The target is methylated-DNA--protein-cysteine methyltransferase from Actinomycetes, a protein that repairs DNA by moving an alkyl group from a damaged base onto one of its own cysteines. The binding site covers one face of its N-terminal helix, along with a second helix and neighbouring strands and loops.

Target sequence: MNDTLARLHRRLEKQAAAEGLLDVAYTTIDTPVGKLLLAATETGLVRVAYDTEDHDAVLDTLAQRLSPRVLRAPQRLDAAAREIDEYFAGTRRVFDLPLDYSLSSGFRQLVQRQLSHIPYGRTESYKTVAQTVGNPNAVRAVGTACATNPLPVVVPCHRVLRSDGSLGGYIGGLAAKTTLLDLERAA

Starting design, a 65-residue minibinder: RYKIYELFYDPEHEKLIKSYLEGGSDVTVEIIESEKVGENVYMLLIKVTDKKGRKALAVVEIDFN

Here is the predicted structure of the unmutated complex.
């Protein structure tokens, strides 16, 4: 498309922000694990969604739970898109992005925040995560927190395995989980 | 004839934009910027407001040929 569309698109983003019409910005990016939807609020990145999650359903949920002022605004996601590209290129091991955890609460959010402490290239069991967050009997609840992680890739739920080393589940499917683990092992 | 390039994700906002583009009288429109992109073809950044104050923004292309 031409320079005019790109310029007017940037004006649209700026105008929407000035009018108070841009509460949730989103874009999609292509990655080795498929097309990912990225969404951010003024606080930070709030959602990463795999193509298998039905991006229209994800956007509907964001509109209902956060704000109906949801606009495609790729420039607001430039930092997130760049860091995810660097991660898949093998040149980034740690994300430096503001995160918005408002789609989670309580124990689920506690677990999800703890996942970021699992280092690149390392894994932990669901049981170990449960112990770390102070509730060693809550292994199933940890599993649920991982399965409902709104920020996969960036918040590393793929680094959590069963105690026997088997994968368990993953929101993006086991092929995606394997791809992320293999990427991190090859580094 | 028209093309809509950018809308808020909300079917009600798409209805607002289309209401203006298809000649509806229930909305107020502001043309924020326009640029000629071909013979009798213009790209516009528009804001459409309904009676309830709901707003939609879009980039549209209108062919006047």
């Amino acid at each position: 498309m031409n320079d005019t569309l790109a310029r007017l698109h940037r004006r649209l983003e700026k105008q929407a922000a000035a009018e108070g019409l841009l509460d949730v910005a989103y874009t999609t990016i292509d990655t080795p694990v498929g097309k990912l939807l990225l969404a951010a609020t003024e606080t930070g990145l709030v959602r990463v969604a795999y193509d298998t999650e039905d991006h229209d359903a994800v956007l509907d949920t964001l509109a209902q739970r956060l704000s109906p002022r949801v606009l495609r605004a790729p420039q607001r996601l430039d930092a997130a898109a760049r860091e995810i590209d660097e991660y898949f290129a093998g040149t980034r091991r740690v994300f430096d992005l503001p995160l918005d955890y408002s789609l989670s609460s309580g124990f689920r959010q506690l677990v999800q925040r703890q996942l970021s402490h699992i280092p690149y290239g390392r894994t932990e069991s669901y049981k170990t995560v449960a112990q770390t967050v102070g509730n060693p009997n809550a292994v199933r609840a940890v599993g649920t927190a991982c399965a409902t992680n709104p920020l996969p890739v960036v918040v590393p739920c793929h680094r959590v395995l069963r105690s026997d080393g088997s994968l368990g589940g993953y929101i993006g499917g086991l092929a995606a989980k394997t791809t992320l683990l293999d990427l991190e092992r090859a580094a | 004839r028209y093309k809509i390039y950018e809308l808020f994700y909300d079917p009600e906002h798409e209805k607002l934009i289309k209401s203006y583009l298809e000649g509806g009288s229930d909305v107020t429109v502001e043309i924020i910027e326009s640029e000629k992109v071909g013979e009798n073809v213009y790209m516009l950044l528009i804001k459409v407001t309904d009676k309830k104050g709901r707003k939609a923004l879009a980039v549209v292309e209108i062919d006047f040929n």

The binder lays its sheet across the first helix, with binder M43, L45, L57 and V59 covering a greasy stripe formed by target L5, L8, L12 and A16. At the edges, binder E33 and E35 pair with target arginines, and binder K47 and K55 with target E19. A binder loop reaches toward target D56 and D60 on the second helix. All structures and binding effects described here are computed, with none measured in a laboratory.

The first variant is F8->N/Y9->R, in that loop. Binder F8 rests on target A16, L21 and L71, while Y9 touches target Y26, D56, L59, D60 and V70. The modelled interface improves, making this the current lead. N8 lies against target R69, and R9 forms salt bridges with target D56 and D60 and a backbone hydrogen bond with P68. A positive side chain plausibly suits this acidic patch, though either edit could contribute.

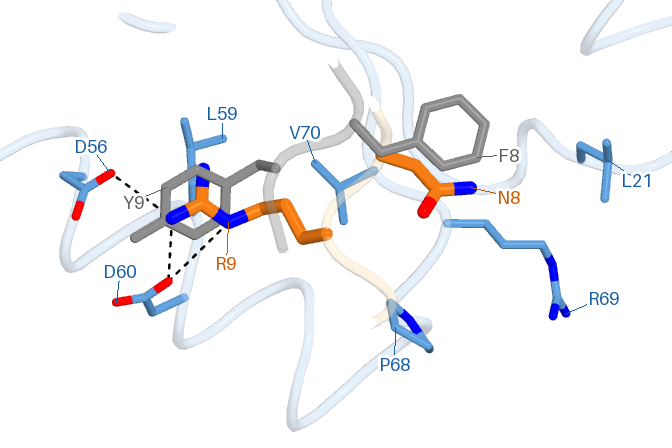
F8->N/Y9->R near target D56, D60 and R69, with old side chains gray, new ones orange and target residues blue. Throughout, dashed lines are the polar contacts of just the one model drawn; the discussion ignores those that don't recur across predictions.

D10->P/L44->A changes a loop aspartate whose backbone hydrogen-bonds to target P68, and a strand leucine that only grazes target L8. Predicted affinity decreases sharply. P10 still touches target P68, but the hydrogen bond is gone, and binder R9 shifts its backbone bond from target P68 to V70. Proline, rigid and lacking an amide hydrogen, may distort the loop, while alanine may weaken the binder's own packing.

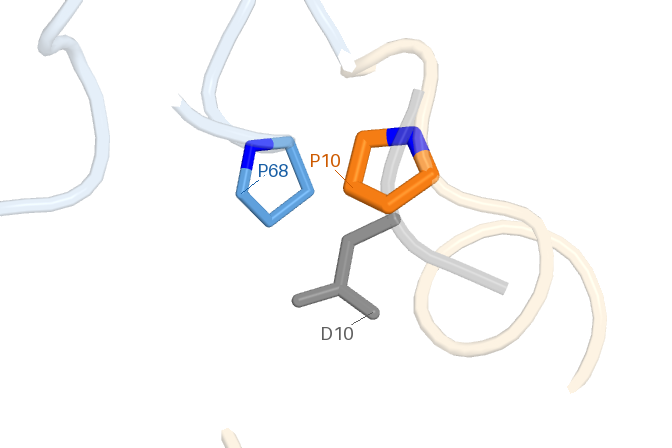
D10->P beside target P68.

L44->R/K55->E edits the same leucine together with a strand lysine that pairs with target E19. This variant is predicted to bind worse than the current lead. R44 remains marginal to the interface, whereas E55 puts a negative charge beside target E19. Trading attraction for repulsion is the likely cost.

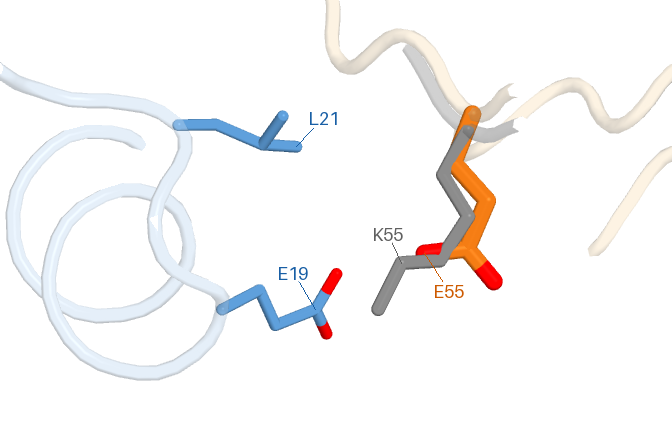
K55->E near target E19 and L21.

In the sheet, M43->V/V59->I replaces a methionine lying on target T4, L5 and L8 and a valine lying on target L8 and L12. Predicted affinity increases, and both edits join the current lead. V43 meets target M1 and L8, while I59 keeps both leucine contacts and adds target H9. Beta-branched residues suit strands, and this pair may fit the helix more snugly.

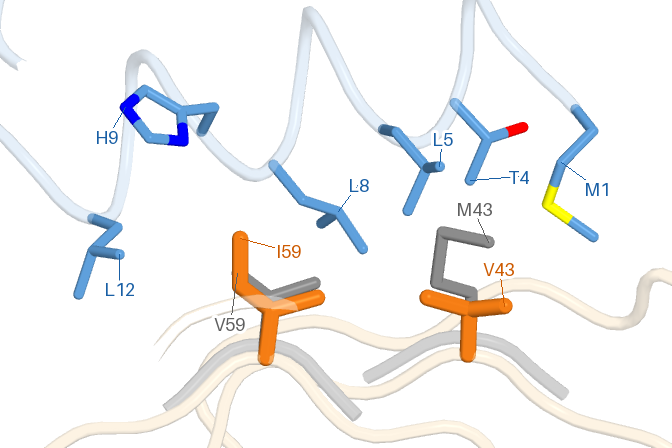
M43->V/V59->I against target M1, L8, H9 and L12.

H13->F/G38->S involves a helix histidine that brushes target L21 and R69, and a strand glycine with no lasting target contact. The pair is predicted to boost binding and is carried forward. Neither new residue steadily touches the target, so direct contacts do not explain the gain. Small shifts elsewhere, such as binder E6 meeting target L71 and binder D10 losing its backbone bond to target P68, suggest an indirect effect.

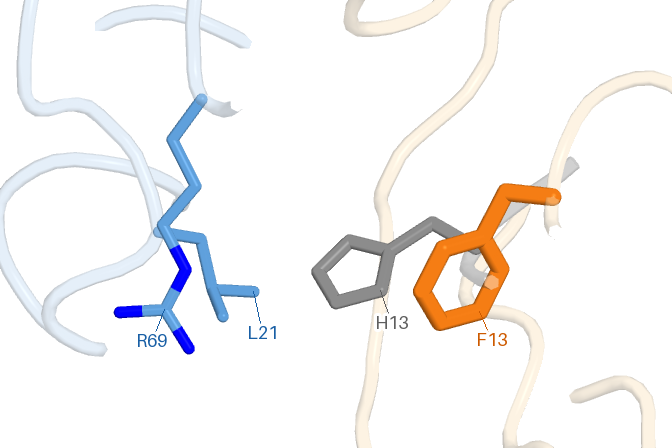
H13->F with target L21 and R69.

K55->R/L57->Y alters two neighbours on one strand. In the current lead, K55 leans on target L21, and L57 sits among target L12, Q15, A16 and L21. Predicted affinity is essentially unchanged, so neither edit is kept. R55 makes a salt bridge to target E19, and Y57 hydrogen-bonds to the same residue. Exposed polar bonds compete with water, which may explain why they add so little.

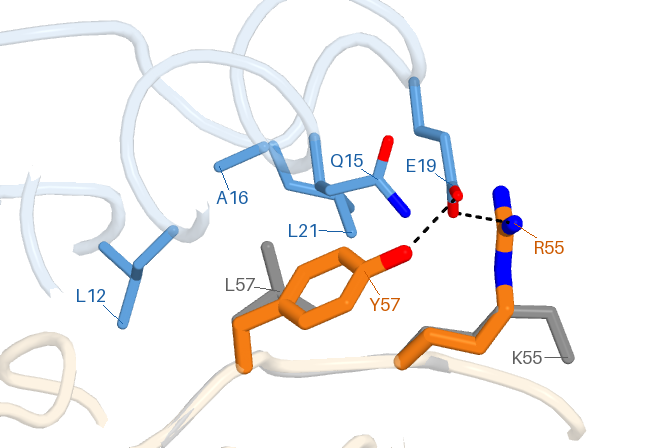
K55->R/L57->Y around target Q15, E19 and L21.

E33->T/E61->Q neutralizes two acids in the sheet. Binder E33 bridges target R7 and R11 and touches L8, while E61 scarcely reaches target M1. The modelled interface deteriorates. T33 retains only the contact with target L8, and Q61 stays peripheral. The loss of both salt bridges is the most likely cause.

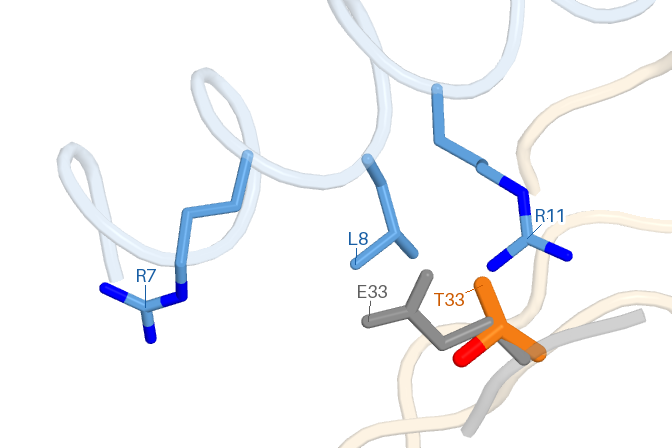
E33->T facing target R7, L8 and R11.

Y2->F/V41->T changes two strand residues that have no consistent partner on the target. The variant is predicted to bind about as well as the current lead, which stays in place. F2 remains out of contact and T41 just skims target M1, so these positions probably matter little to the interface.

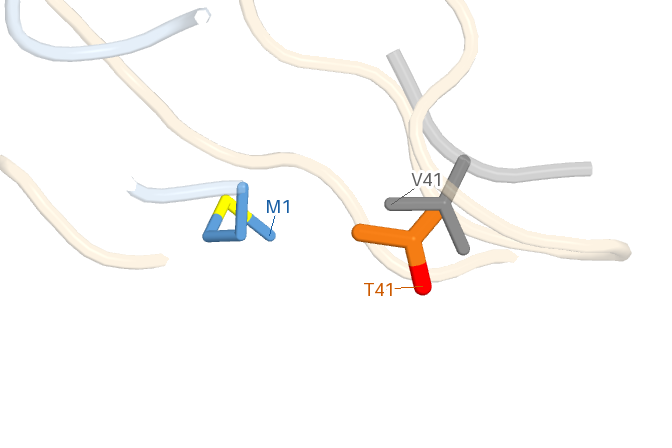
V41->T near target M1.

R9->Y/V43->A restores the loop's original tyrosine and trims a sheet residue. Binder R9 holds target D56 and D60, and V43 touches target M1 and L8. The modelled interface deteriorates markedly. Y9 contacts target D60, A63 and V70 without the salt bridges or hydrogen bonds, and A43 hardly reaches the first helix. Lost charge pairing and looser packing may both contribute.

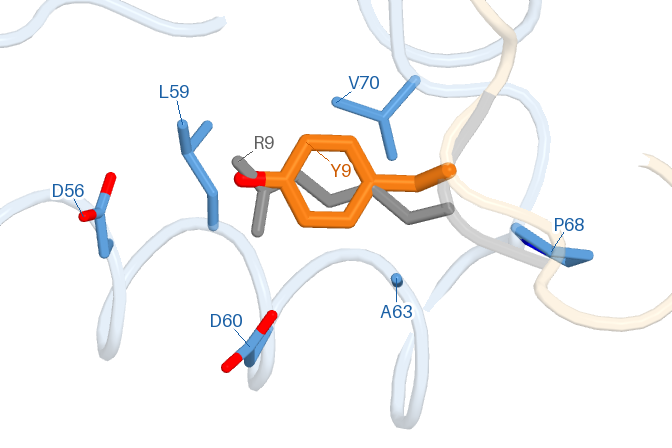
R9->Y among target D56, D60, A63 and V70.

With N8->V/R9->L, hydrophobic residues replace the asparagine resting on target R69 and the arginine paired with the two target aspartates. Predicted affinity decreases steeply. V8 touches target L21 and R69, but L9 keeps only target V70. Leucine offers the acidic patch neither a charge nor a side-chain hydrogen bond, which probably accounts for much of the drop.

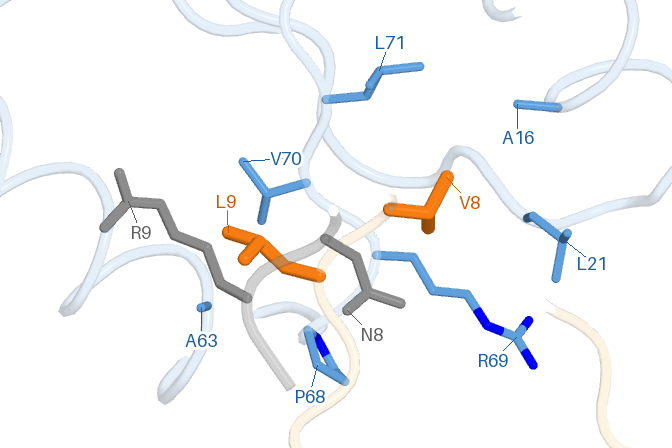
N8->V/R9->L near target L21, R69 and V70.

D10->S/L57->F edits the loop aspartate touching target P68 and the leucine seated among target L12, Q15, A16 and L21. The combination is predicted to diminish binding greatly. S10 nearly loses target P68, while F57 keeps the leucine's partners and adds target E19. Tyrosine at binder position 57 is tolerated in an earlier variant, so suspicion falls on the serine, although nothing isolates it.

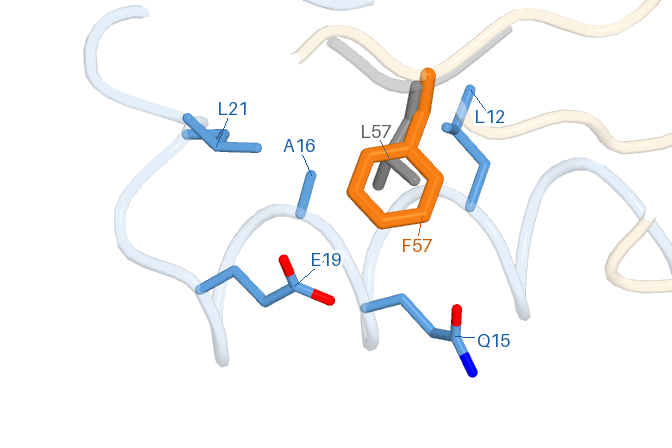
L57->F among target L12, Q15, A16, E19 and L21.

In E6->D/R9->F, the strand glutamate being replaced hydrogen-bonds to target H9 and touches L12 and L71, while the arginine engages the acidic patch. This variant is predicted to bind much worse. The shorter D6 keeps the hydrogen bond but loses target L71, and F9 touches only target L59 and V70. The missing salt bridges are again a likely cause.

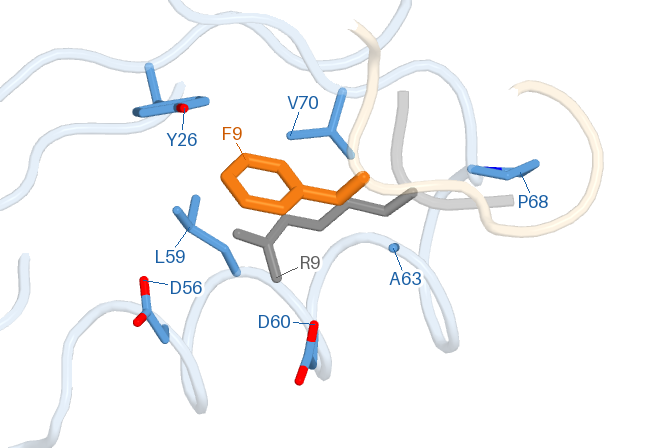
R9->F near target D56, L59, D60 and V70.

E6->I/L45->E changes that same glutamate, the partner of target H9, and a sheet leucine lying against target R11 and L12. Predicted affinity decreases by a wide margin. The binder cannot be placed reliably, so its new contacts are unknown. A charge pressed against target L12 could be costly, as could losing the hydrogen bond to H9, but both ideas are conjecture.

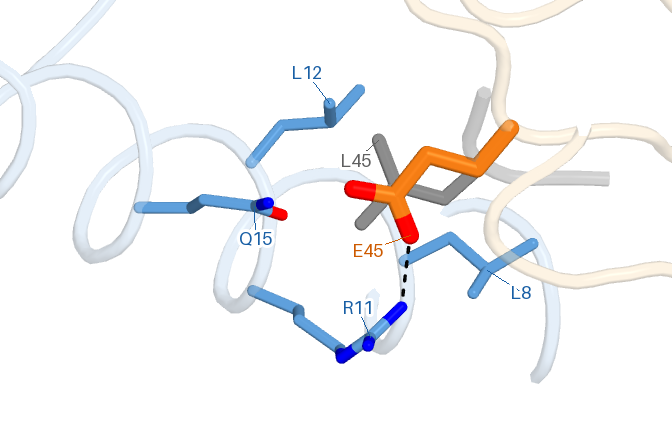
L45->E with target L8, R11, L12 and Q15.

L7->Y/I59->Y puts tyrosines in place of a loop leucine that skims target V70 and L71 and the isoleucine covering target L8, H9 and L12. The modelled interface deteriorates severely. Y7 stays marginal, while Y59 hydrogen-bonds to the backbone of target L5 and leaves L12. Binder V43 also loses target M1. The ring may be too bulky for this central position, shifting the fit in a way that new hydrogen bonds cannot repay.

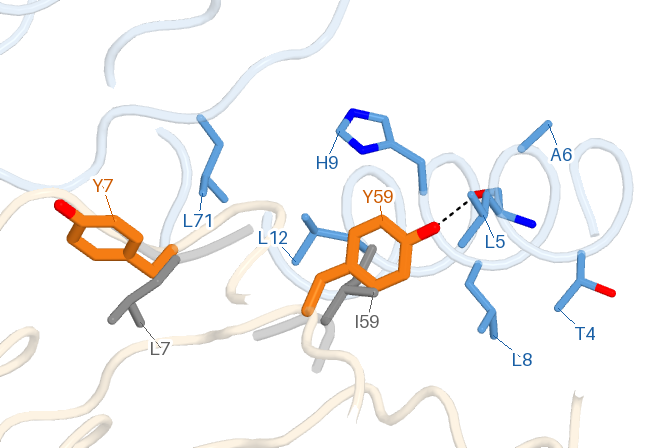
L7->Y/I59->Y with target L5, L8, H9, L12 and L71.

L7->M/K47->Y alters the same lightly engaged leucine and a strand lysine that forms a salt bridge with target E19. The pair is predicted to diminish binding. M7 makes little contact, and Y47 hydrogen-bonds to target Q15 while resting on E19 and L21. These contacts apparently do not make up for the lost charge pair.

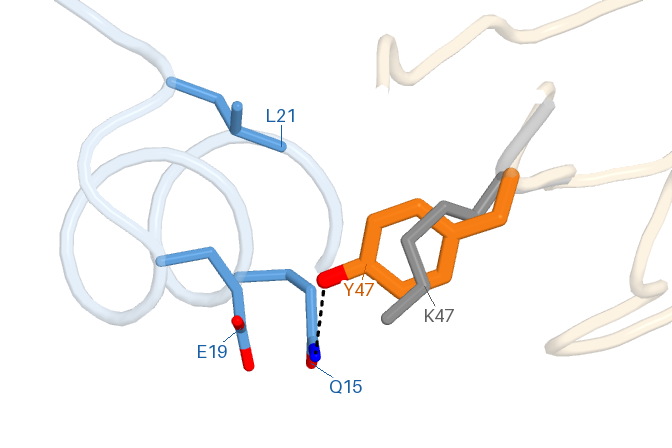
K47->Y beside target Q15, E19 and L21.

The best design overall is the current lead, carrying F8->N/Y9->R/H13->F/G38->S/M43->V/V59->I. It is predicted to bind far better than the starting design, and its interface is modelled with confidence.

Final sequence: RYKIYELNRDPEFEKLIKSYLEGGSDVTVEIIESEKVSENVYVLLIKVTDKKGRKALAIVEIDFN

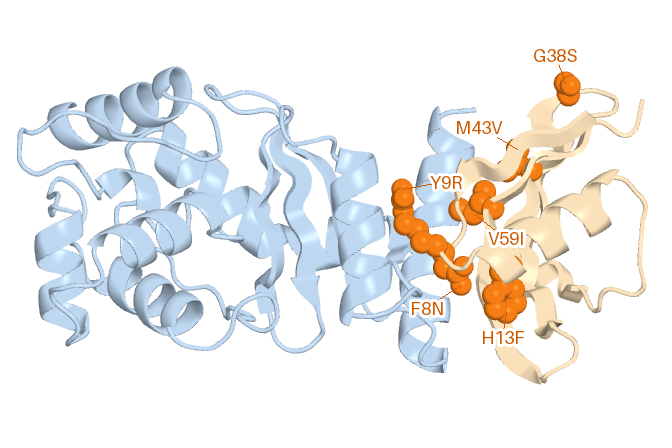
The final complex, with the target pale blue, the binder pale orange and side chains that differ from the start as orange spheres.

Against this target, the predictions favor a hydrophobic centre bordered by complementary charges. Medium-sized aliphatic side chains at binder V43, L45, L57 and I59 cover the stripe around target L8 and L12. Around them, the favored pairings are binder R9 with target D56 and D60, binder E33 with target R7 and R11, and binder K47 with target E19. Binder E6 supplies a hydrogen bond to target H9, and binder D10 seems worth keeping beside target P68.

The predictions argue against uncharged replacements at binder positions 9, 33 and 47, acids at 45 or 55, proline or serine at 10, alanine at 43 and tyrosine at 59. Because every variant carries two edits, each preference is an inference. The most consistent support is for arginine at binder position 9, since every variant that removes it is predicted to bind far worse.